# Mutating a nanobody against 5-formyltetrahydrofolate cyclo-ligase

The target is 5-formyltetrahydrofolate cyclo-ligase from Megamonas.

Target sequence: MQTQLTKNKKTQRKFFLEQRRALCTSDREMYSKQIIQKVINSAQYQKSTVCFLFAAMKDEVQTKELILDALRAGKRVCLPYITDKKNGLMEATEISSFDELIVGAYGILSVNENNLRFVNPQDIDFILVPGVGFDKRGYRLGMGGGFYDRYLPKAINAYLTAVIYNCQLADTVVIDEYDAKVDAIFTEKESIIL

Starting nanobody, numbered sequentially along the chain: QVQLVESGGGLVQAGGSLRLSCVVSGSILSIYRAGWYRQAPGKQRELVAAINTRGTIYYVDSVKGRFTISKDNAKKTVYLQMNSLKPEDTADYFCNLRNLLDYGEDVWGQGTQVTVSS

Backbone model:
Amino acid sequence: MQTQLTKNKKTQRKFFLEQRRALCTSDREMYSKQIIQKVINSAQYQKSTVCFLFAAMKDEVQTKELILDALRAGKRVCLPYITDKKNGLMEATEISSFDELIVGAYGILSVNENNLRFVNPQDIDFILVPGVGFDKRGYRLGMGGGFYDRYLPKAINAYLTAVIYNCQLADTVVIDEYDAKVDAIFTEKESIIL
Amino acid sequence: QVQLVESGGGLVQAGGSLRLSCVVSGSILSIYRAGWYRQAPGKQRELVAAINTRGTIYYVDSVKGRFTISKDNAKKTVYLQMNSLKPEDTADYFCNLRNLLDYGEDVWGQGTQVTVSS
């Protein structure tokens, strides 16, 4: 019974998105603080000098405090910029301060297109990886655009850390041959080092 | 102390093949991102191919489809299979190991010369 459903990435995305949306705002805030503190305390983040992070959507693990921590620590901080939406391509663009970000749709912070400073993927040593779900092998189920799946292989020197709520941690996600793995997964309940 | 010894370079005609080897001593290979760089006279060193601890592989565009990186953790050896060689592939080729858990620990080999004649 489960085999047909677990082979269908679309069905699995819907399940995990529903689980994530079911969290109330106070739980999201509490869990995000716990998860982000685990990242901040990790040796790989602390030793990193060039970080590729993301600005969280409303229901994702909230990343603002990590971005601020990285900037205060003097790290180079990059955020994603979509260069070709049709083909699922993005680049990492550096920011120097949090107030370079502009408020986009639904209050979600975005990079300023007039201030793009692309970073060579080979120079990135730490990447915070979003996803709809992860399994304990480190495989990611994304939103379906393929942006991270195409980008991560270019960042060959980076340590990859996923942040998700524990309800997004699966026994198995549906993957294909080319799906990338991460090096670590943090939830409010677990720290999985691979 | 970790050491790298490259071999397999030499003179080859355009269209030919070479296999470079990099033997690692003093540590285990599986904990490193392994890479091959090249440097032609008067040019900057460039990353040609790499394979990391997750098994992810990178190639520079100019060698895609012609070069293949691989490793054998048991033999502590990193390989670069170079097919359909062109004169512009002429360079010194260097093996490199990087420990992603300890960011300041790149290890470099002495290099092996590849010359592709037309």

All structures and binding outcomes described here are computed predictions, not measurements.

## L100V

Shortening the binder's CDR3 residue Leu100 to valine leaves predicted binding about the same. Leucine rests against target Asn157, whereas valine only grazes it, so this packing seems to contribute little. The starting sequence remains the working design, on which the next variant is built.

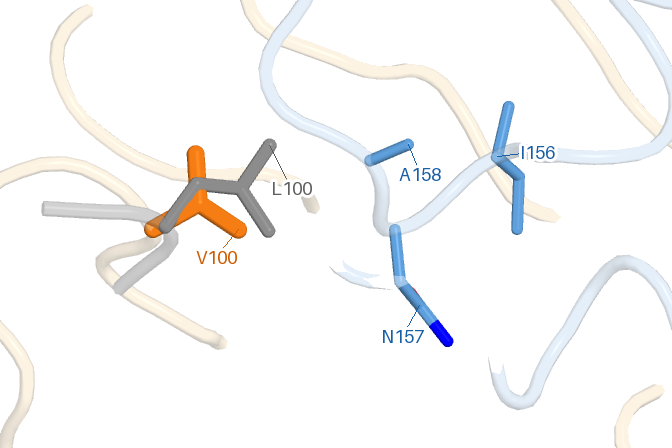
L100V beside target Ile156, Asn157 and Ala158, with the old side chain gray, the new one orange and target residues blue. In every panel, a dashed line is a polar contact in that particular model; the text follows the consensus of the predictions, so the two can differ.

## R33I+T56F+L100T

With one mutation in each CDR, this variant is predicted to bind more weakly. In the working design, binder Arg33 hydrogen-bonds to target Asn157, Thr56 lies against target Pro153 and Ile156, and Leu100 touches Asn157. Isoleucine cannot supply arginine's hydrogen bond, and phenylalanine is much bulkier than threonine, but the variant has no reliable pose and no single mutation can be blamed.

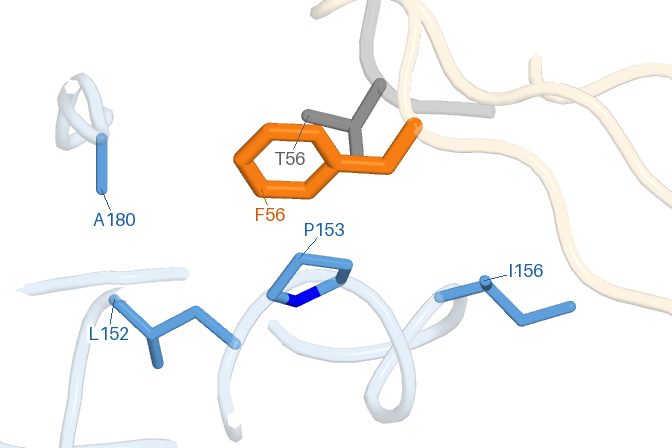
T56F with target Leu152, Pro153, Ile156 and Ala180.

## Y58K

Lysine in place of CDR2 Tyr58 gives a poorer predicted binder. The tyrosine does two jobs, hydrogen-bonding to target Gln122 and packing against target Ile156. A flexible, charged lysine probably cannot stand in for a rigid ring tipped with a hydroxyl, although its own contacts are uncertain.

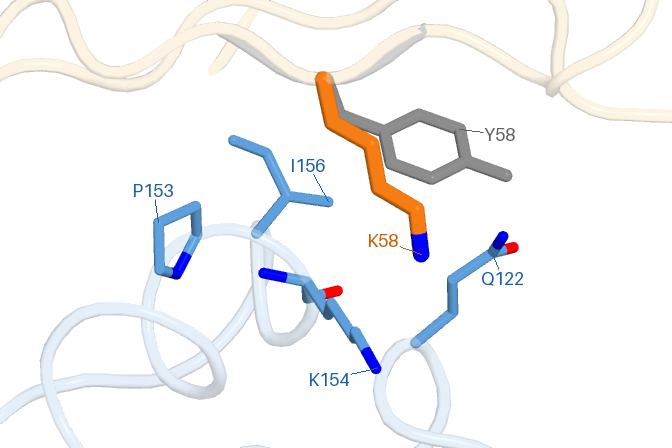
Y58K laid onto the working design's pose, near target Gln122, Pro153 and Ile156.

## R54Y

Exchanging CDR2 Arg54 for tyrosine weakens predicted binding. The arginine forms a salt bridge with target Asp183, hydrogen-bonds to the backbone of target Ala158 and packs against target Leu160, Val182 and Asp183. The variant cannot be placed with confidence, but a neutral tyrosine necessarily gives up the salt bridge, which may explain the loss.

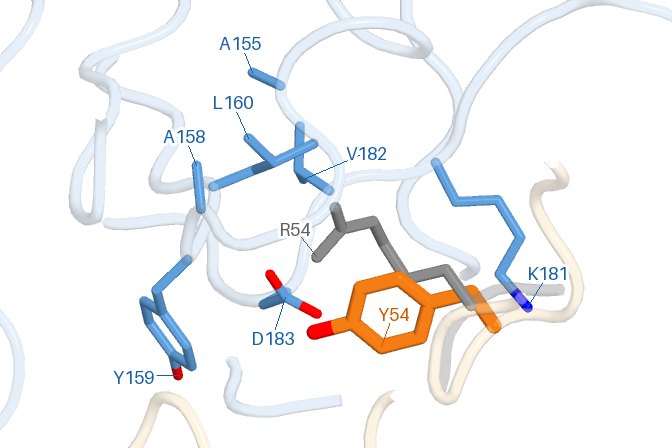
R54Y superimposed on the working design's pose, with target Ala158, Leu160 and Asp183.

## N52Y+R54Y+Y58F

These three CDR2 mutations together make a poorer predicted binder, with no dependable pose. Binder Asn52 normally touches target Ile156 and hydrogen-bonds to its backbone, a close fit that tyrosine may be too large to copy. Phe58 lacks a hydroxyl to offer target Gln122. Since R54Y is unfavorable alone, the result says little about its two companions.

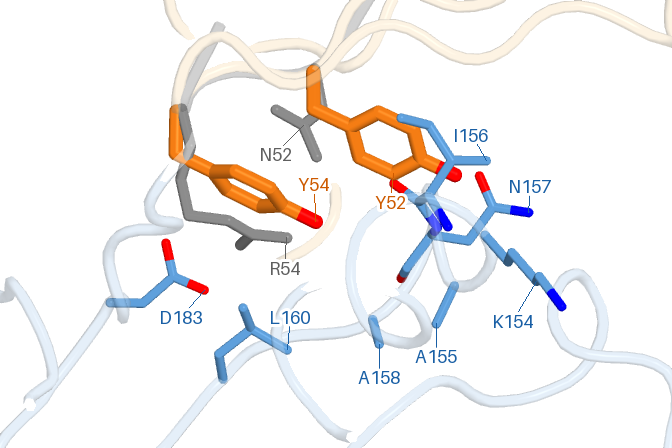
R54Y and N52Y laid onto the working design's pose, near target Ile156, Ala158 and Asp183.

## R33I+R54A

The variant that trades Arg33 in CDR1 and Arg54 in CDR2 for nonpolar residues is predicted to bind more weakly. Its placement is uncertain, but neither new side chain can reproduce the hydrogen bond to target Asn157 or the salt bridge to target Asp183. Either loss could be responsible.

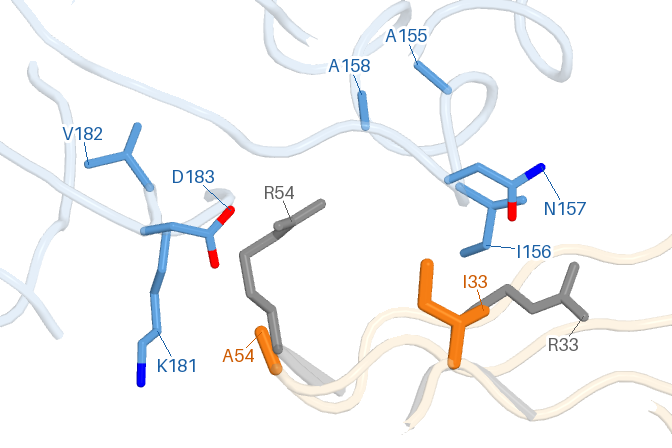
R54A and R33I overlaid on the working design's pose, with target Ile156, Asn157 and Asp183.

## R98L

With leucine replacing Arg98 in CDR3, the nanobody is predicted to bind more tightly. Both side chains pack against target Asn157. Elsewhere, binder Arg33 loses its packing with target Ile156, and binder Arg54 with target Val182, so the contacts do not explain the gain. R98L is carried into the working design.

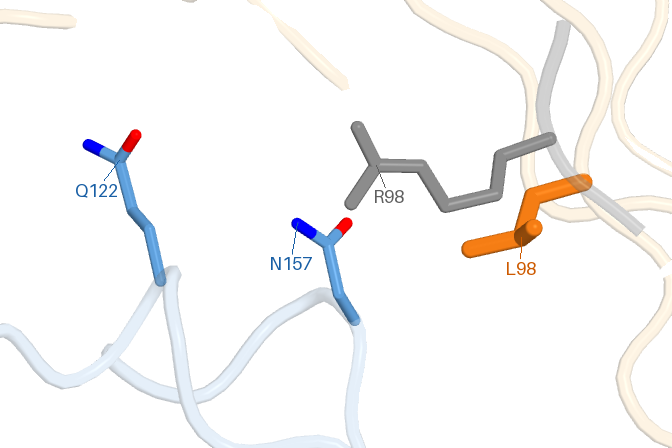
R98L with target Gln122 and Asn157.

## Y58W+L100Y+D102V

Combining Y58W in CDR2 with L100Y and D102V in CDR3 produces a much poorer predicted binder. In the working design, Tyr58 hydrogen-bonds to target Gln122, Leu100 now lies against target Ala158 and Tyr159, and Asp102 just reaches target Lys47. Two larger aromatics may crowd the interface, and valine removes a negative charge near the lysine. No trustworthy pose emerges to distinguish these possibilities.

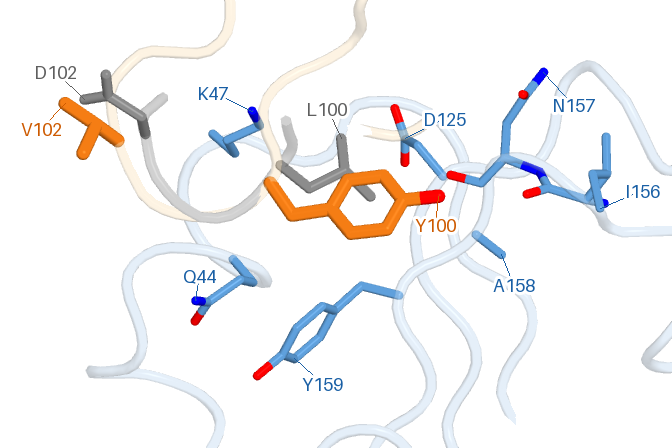
L100Y and D102V near target Lys47, Asn157, Ala158 and Tyr159.

## G104D

Aspartate in place of CDR3 Gly104 makes little difference to predicted binding. The glycine brushes target Lys47, and the aspartate, despite its complementary charge, finds no lasting contact with the target. Binder Arg33 regains its packing against target Ile156 without evident benefit. The working design keeps Gly104.

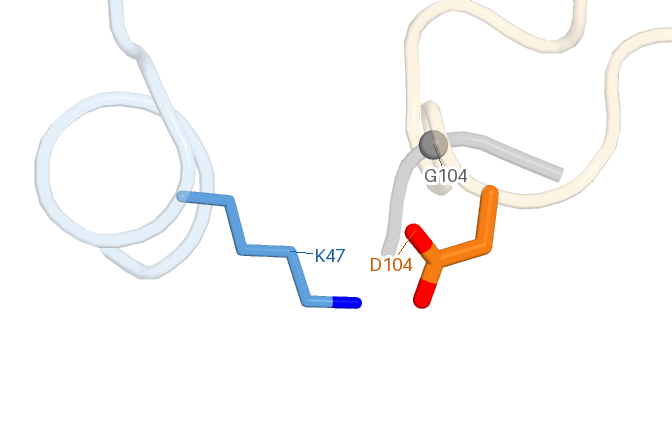
G104D beside target Lys47.

## T56S+L101E+Y103R

This variant, with T56S in CDR2 and L101E and Y103R in CDR3, is predicted to bind far more tightly. Binder Tyr103 only leans on target Lys47, whereas Arg103 packs against target Asp125 and hydrogen-bonds to the backbones of target Asp125 and Asn157. Arginine suits such a site because it is long and can donate hydrogen bonds in several directions.

Binder Glu101 keeps leucine's contact with target Tyr159 and replaces packing against target Gln44 with a hydrogen bond from its own backbone. The smaller Ser56 still touches target Pro153 but no longer Ile156. The arginine's new bonds are a plausible source of the gain, though this variant cannot apportion the credit. All three mutations join R98L in the working design.

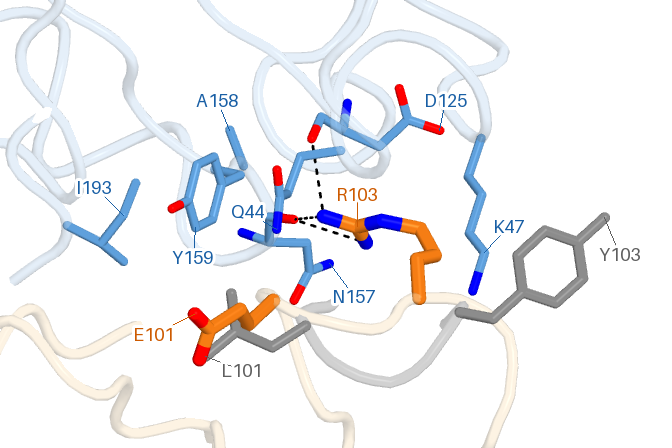
Y103R and L101E with target Gln44, Lys47, Asp125, Asn157 and Tyr159.

## S56G+L98R+R103P

Glycine at CDR2 position 56, together with the original Arg98 and a proline at 103 in CDR3, greatly weakens predicted binding. Pro103 contacts target Gln44 and Lys47, with a hydrogen bond from its backbone to the latter, but the bonds to target Asp125 and Asn157 disappear. Gly56 only skims target Pro153 and Ile156, and Arg98 scarcely meets Asn157. Each mutation gives up a contact, so all may contribute.

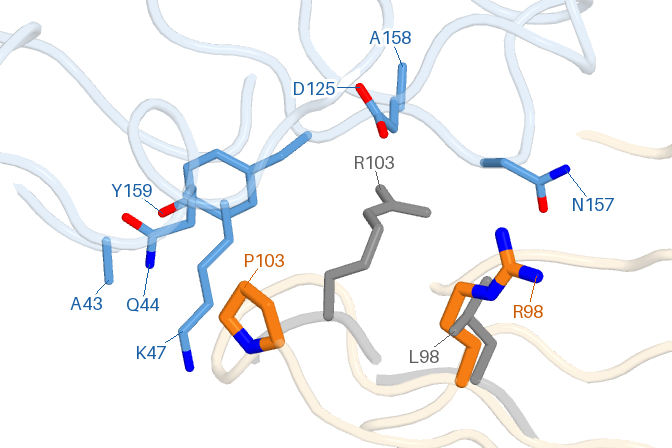
R103P and L98R near target Gln44, Lys47, Asp125 and Asn157.

## G104D+D106N

This pair of CDR3 mutations yields a better predicted binder. Gly104 has no stable target contact in the working design, but Asp104 packs against target Lys47 and forms a salt bridge with it. Binder position 106 makes no persistent contact as either residue.

G104D had little effect earlier. The intervening mutations may have positioned the loop for the salt bridge, or D106N may help by removing a nearby negative charge. A mutation that is neutral in one background can therefore be worth retesting in another. Both mutations enter the working design.

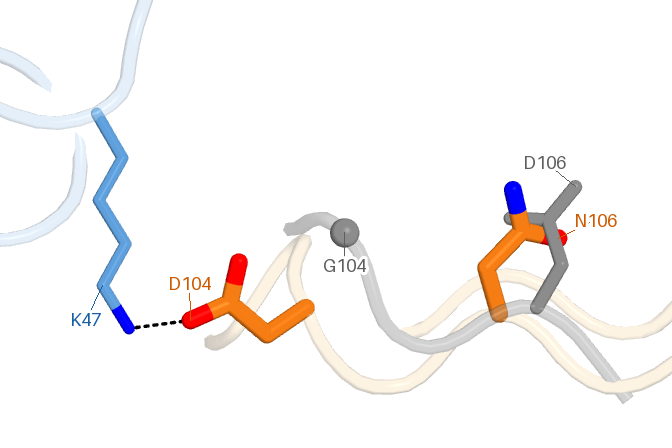
G104D and D106N with target Lys47.

## R103S

Cutting CDR3 Arg103 back to serine gives a variant predicted to bind more weakly. The hydrogen bonds to the backbones of target Asp125 and Asn157 vanish, leaving only a glancing contact with target Lys47. Binder Leu98 gains packing against Asn157, which does not compensate. Serine is polar but apparently too short to do arginine's job.

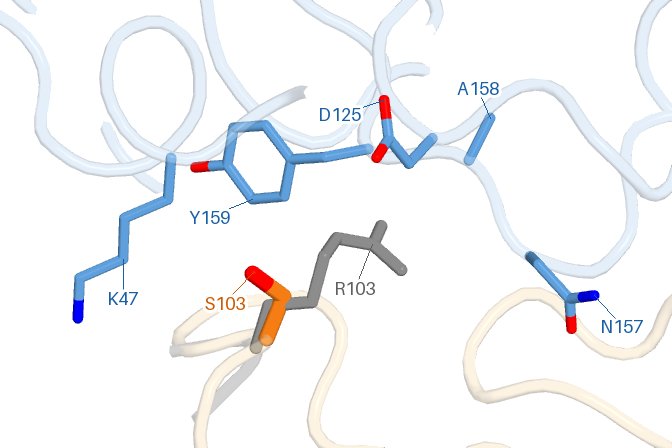
R103S among target Lys47, Asp125 and Asn157.

## S56K+Y58F+D104E

Predicted binding falls sharply when S56K and Y58F in CDR2 accompany D104E in CDR3. Lysine may be too long for serine's place against target Pro153, phenylalanine cannot keep tyrosine's hydrogen bond to target Gln122, and glutamate alters the reach of the charge facing target Lys47. The variant has no well-defined pose, and the three effects cannot be separated.

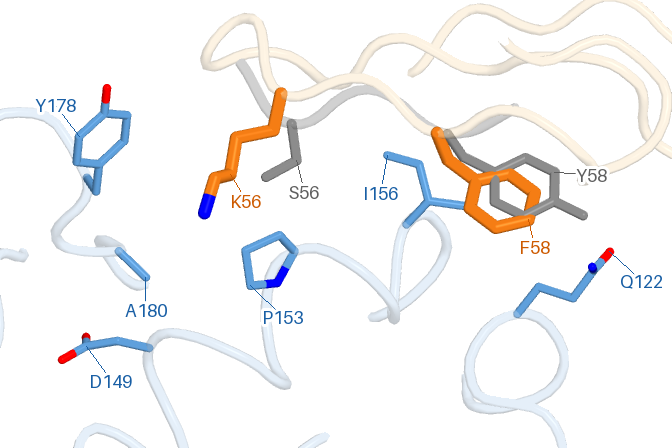
Y58F and S56K laid onto the working design's pose, near target Gln122, Pro153 and Ile156.

## R33L

Leucine in place of CDR1 Arg33 makes a far poorer predicted binder. It packs against target Asn157 but cannot hydrogen-bond to it as arginine does. Other contacts shift: binder Tyr58 gains packing with target Gln122, Arg103 gains a hydrogen bond to Asn157, and Asp104 loses packing with target Lys47. The large drop suggests that nonpolar contact is no substitute for the hydrogen bond from position 33.

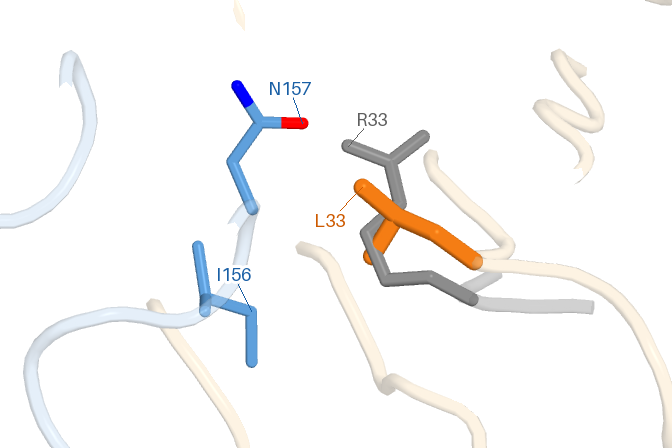
R33L beside target Ile156 and Asn157.

## R103N

With asparagine replacing CDR3 Arg103, the nanobody is predicted to bind far more weakly, and its pose is unresolved. Asparagine can donate hydrogen bonds, but it lacks arginine's charge and probably cannot span the backbones of target Asp125 and Asn157. The contacts do not show why it fares worse than serine.

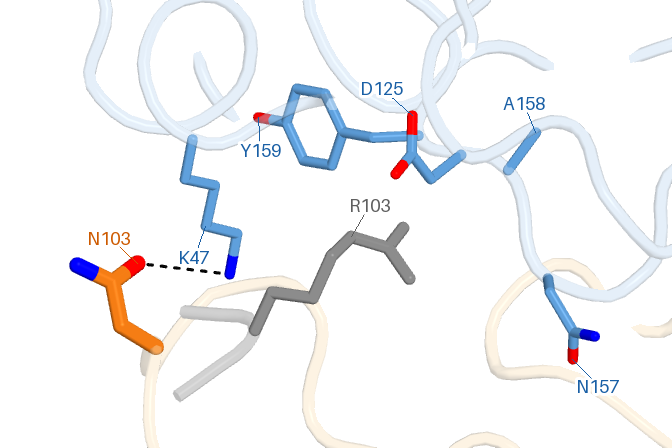
R103N with target Lys47, Asp125 and Asn157.

## E101I

Changing CDR3 Glu101 to isoleucine results in a poorer predicted binder. Packing against target Tyr159 survives, but the hydrogen bond to target Gln44 does not. Because that bond comes from the binder's backbone, the side chain may act indirectly by influencing how the loop sits. Binder Asp104 also loses packing with target Lys47, and extra packing by binder Arg54, Tyr58 and Leu100 does not make up the difference.

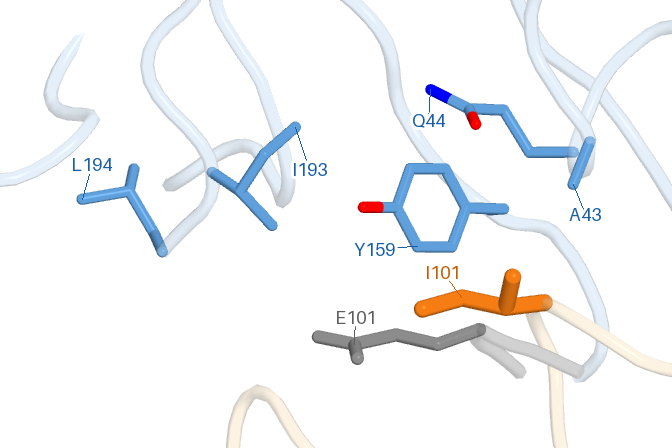
E101I near target Gln44, Tyr159 and Ile193.

## A50S

Serine in place of CDR2 Ala50 adds only a hydroxyl, yet the variant is predicted to bind much more weakly. Both residues touch target Ile156, but their neighbors rearrange. Binder Asn52 loses its packing and hydrogen bond with Ile156, and binder Arg54 loses its bond to the backbone of target Ala158. New packing by binder Arg33, Leu47 and Tyr58 fails to offset this. A polar group against the hydrophobic Ile156 plausibly nudges CDR2 out of position, and the working design keeps Ala50.

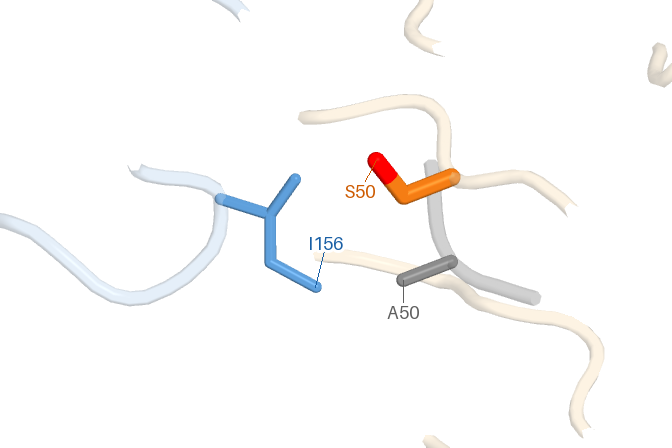
A50S beside target Ile156.

## T56S+R98L+L101E+Y103R+G104D+D106N

The best design overall carries these six mutations. It is predicted to bind far more tightly than the starting nanobody, and its interface is modelled with confidence.

Final sequence: QVQLVESGGGLVQAGGSLRLSCVVSGSILSIYRAGWYRQAPGKQRELVAAINTRGSIYYVDSVKGRFTISKDNAKKTVYLQMNSLKPEDTADYFCNLLNLEDRDENVWGQGTQVTVSS

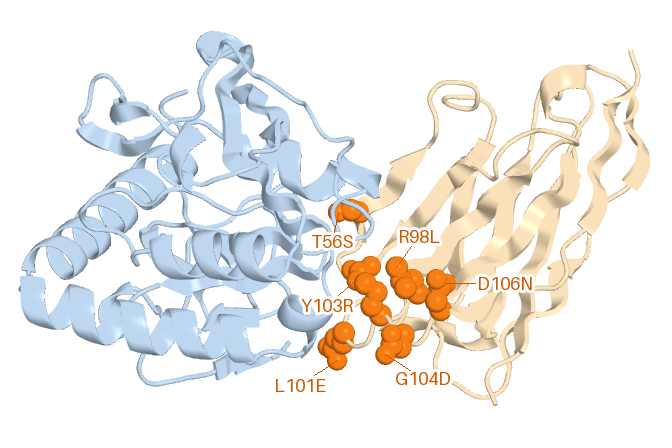
The final complex, with the target pale blue, the binder pale orange and side chains that differ from the start as orange spheres.

## What the predictions favor against this target

The predictions favor a binder that hydrogen-bonds along the target loop from Ala155 to Ala158, largely to its backbone, while packing around Ile156. In CDR1, this calls for Arg33 to bond with target Asn157. In CDR2, it calls for a small, nonpolar Ala50 against Ile156, Arg54 to reach both the loop backbone and target Asp183, and Tyr58 to cover Ile156 and bond with target Gln122. Binder Asn52 and the small Ser56 also fit, although neither position is tested alone.

In CDR3, the predictions favor the long, positive Arg103 for the backbones of target Asp125 and Asn157, Glu101 beside target Gln44 and Tyr159, and leucine over arginine at 98. Binder Asp102 and Asp104 both form salt bridges with target Lys47, though the gain with Asp104 appears only in the later design, alongside Asn106. Position 100 accepts valine, at least in the starting design.

The changes to avoid are uncharged replacements for the arginines at 33, 54 and 103, serine at 50, lysine at 58 and isoleucine at 101. In the single mutations that trade hydrogen bonds for extra packing, predicted binding consistently weakens.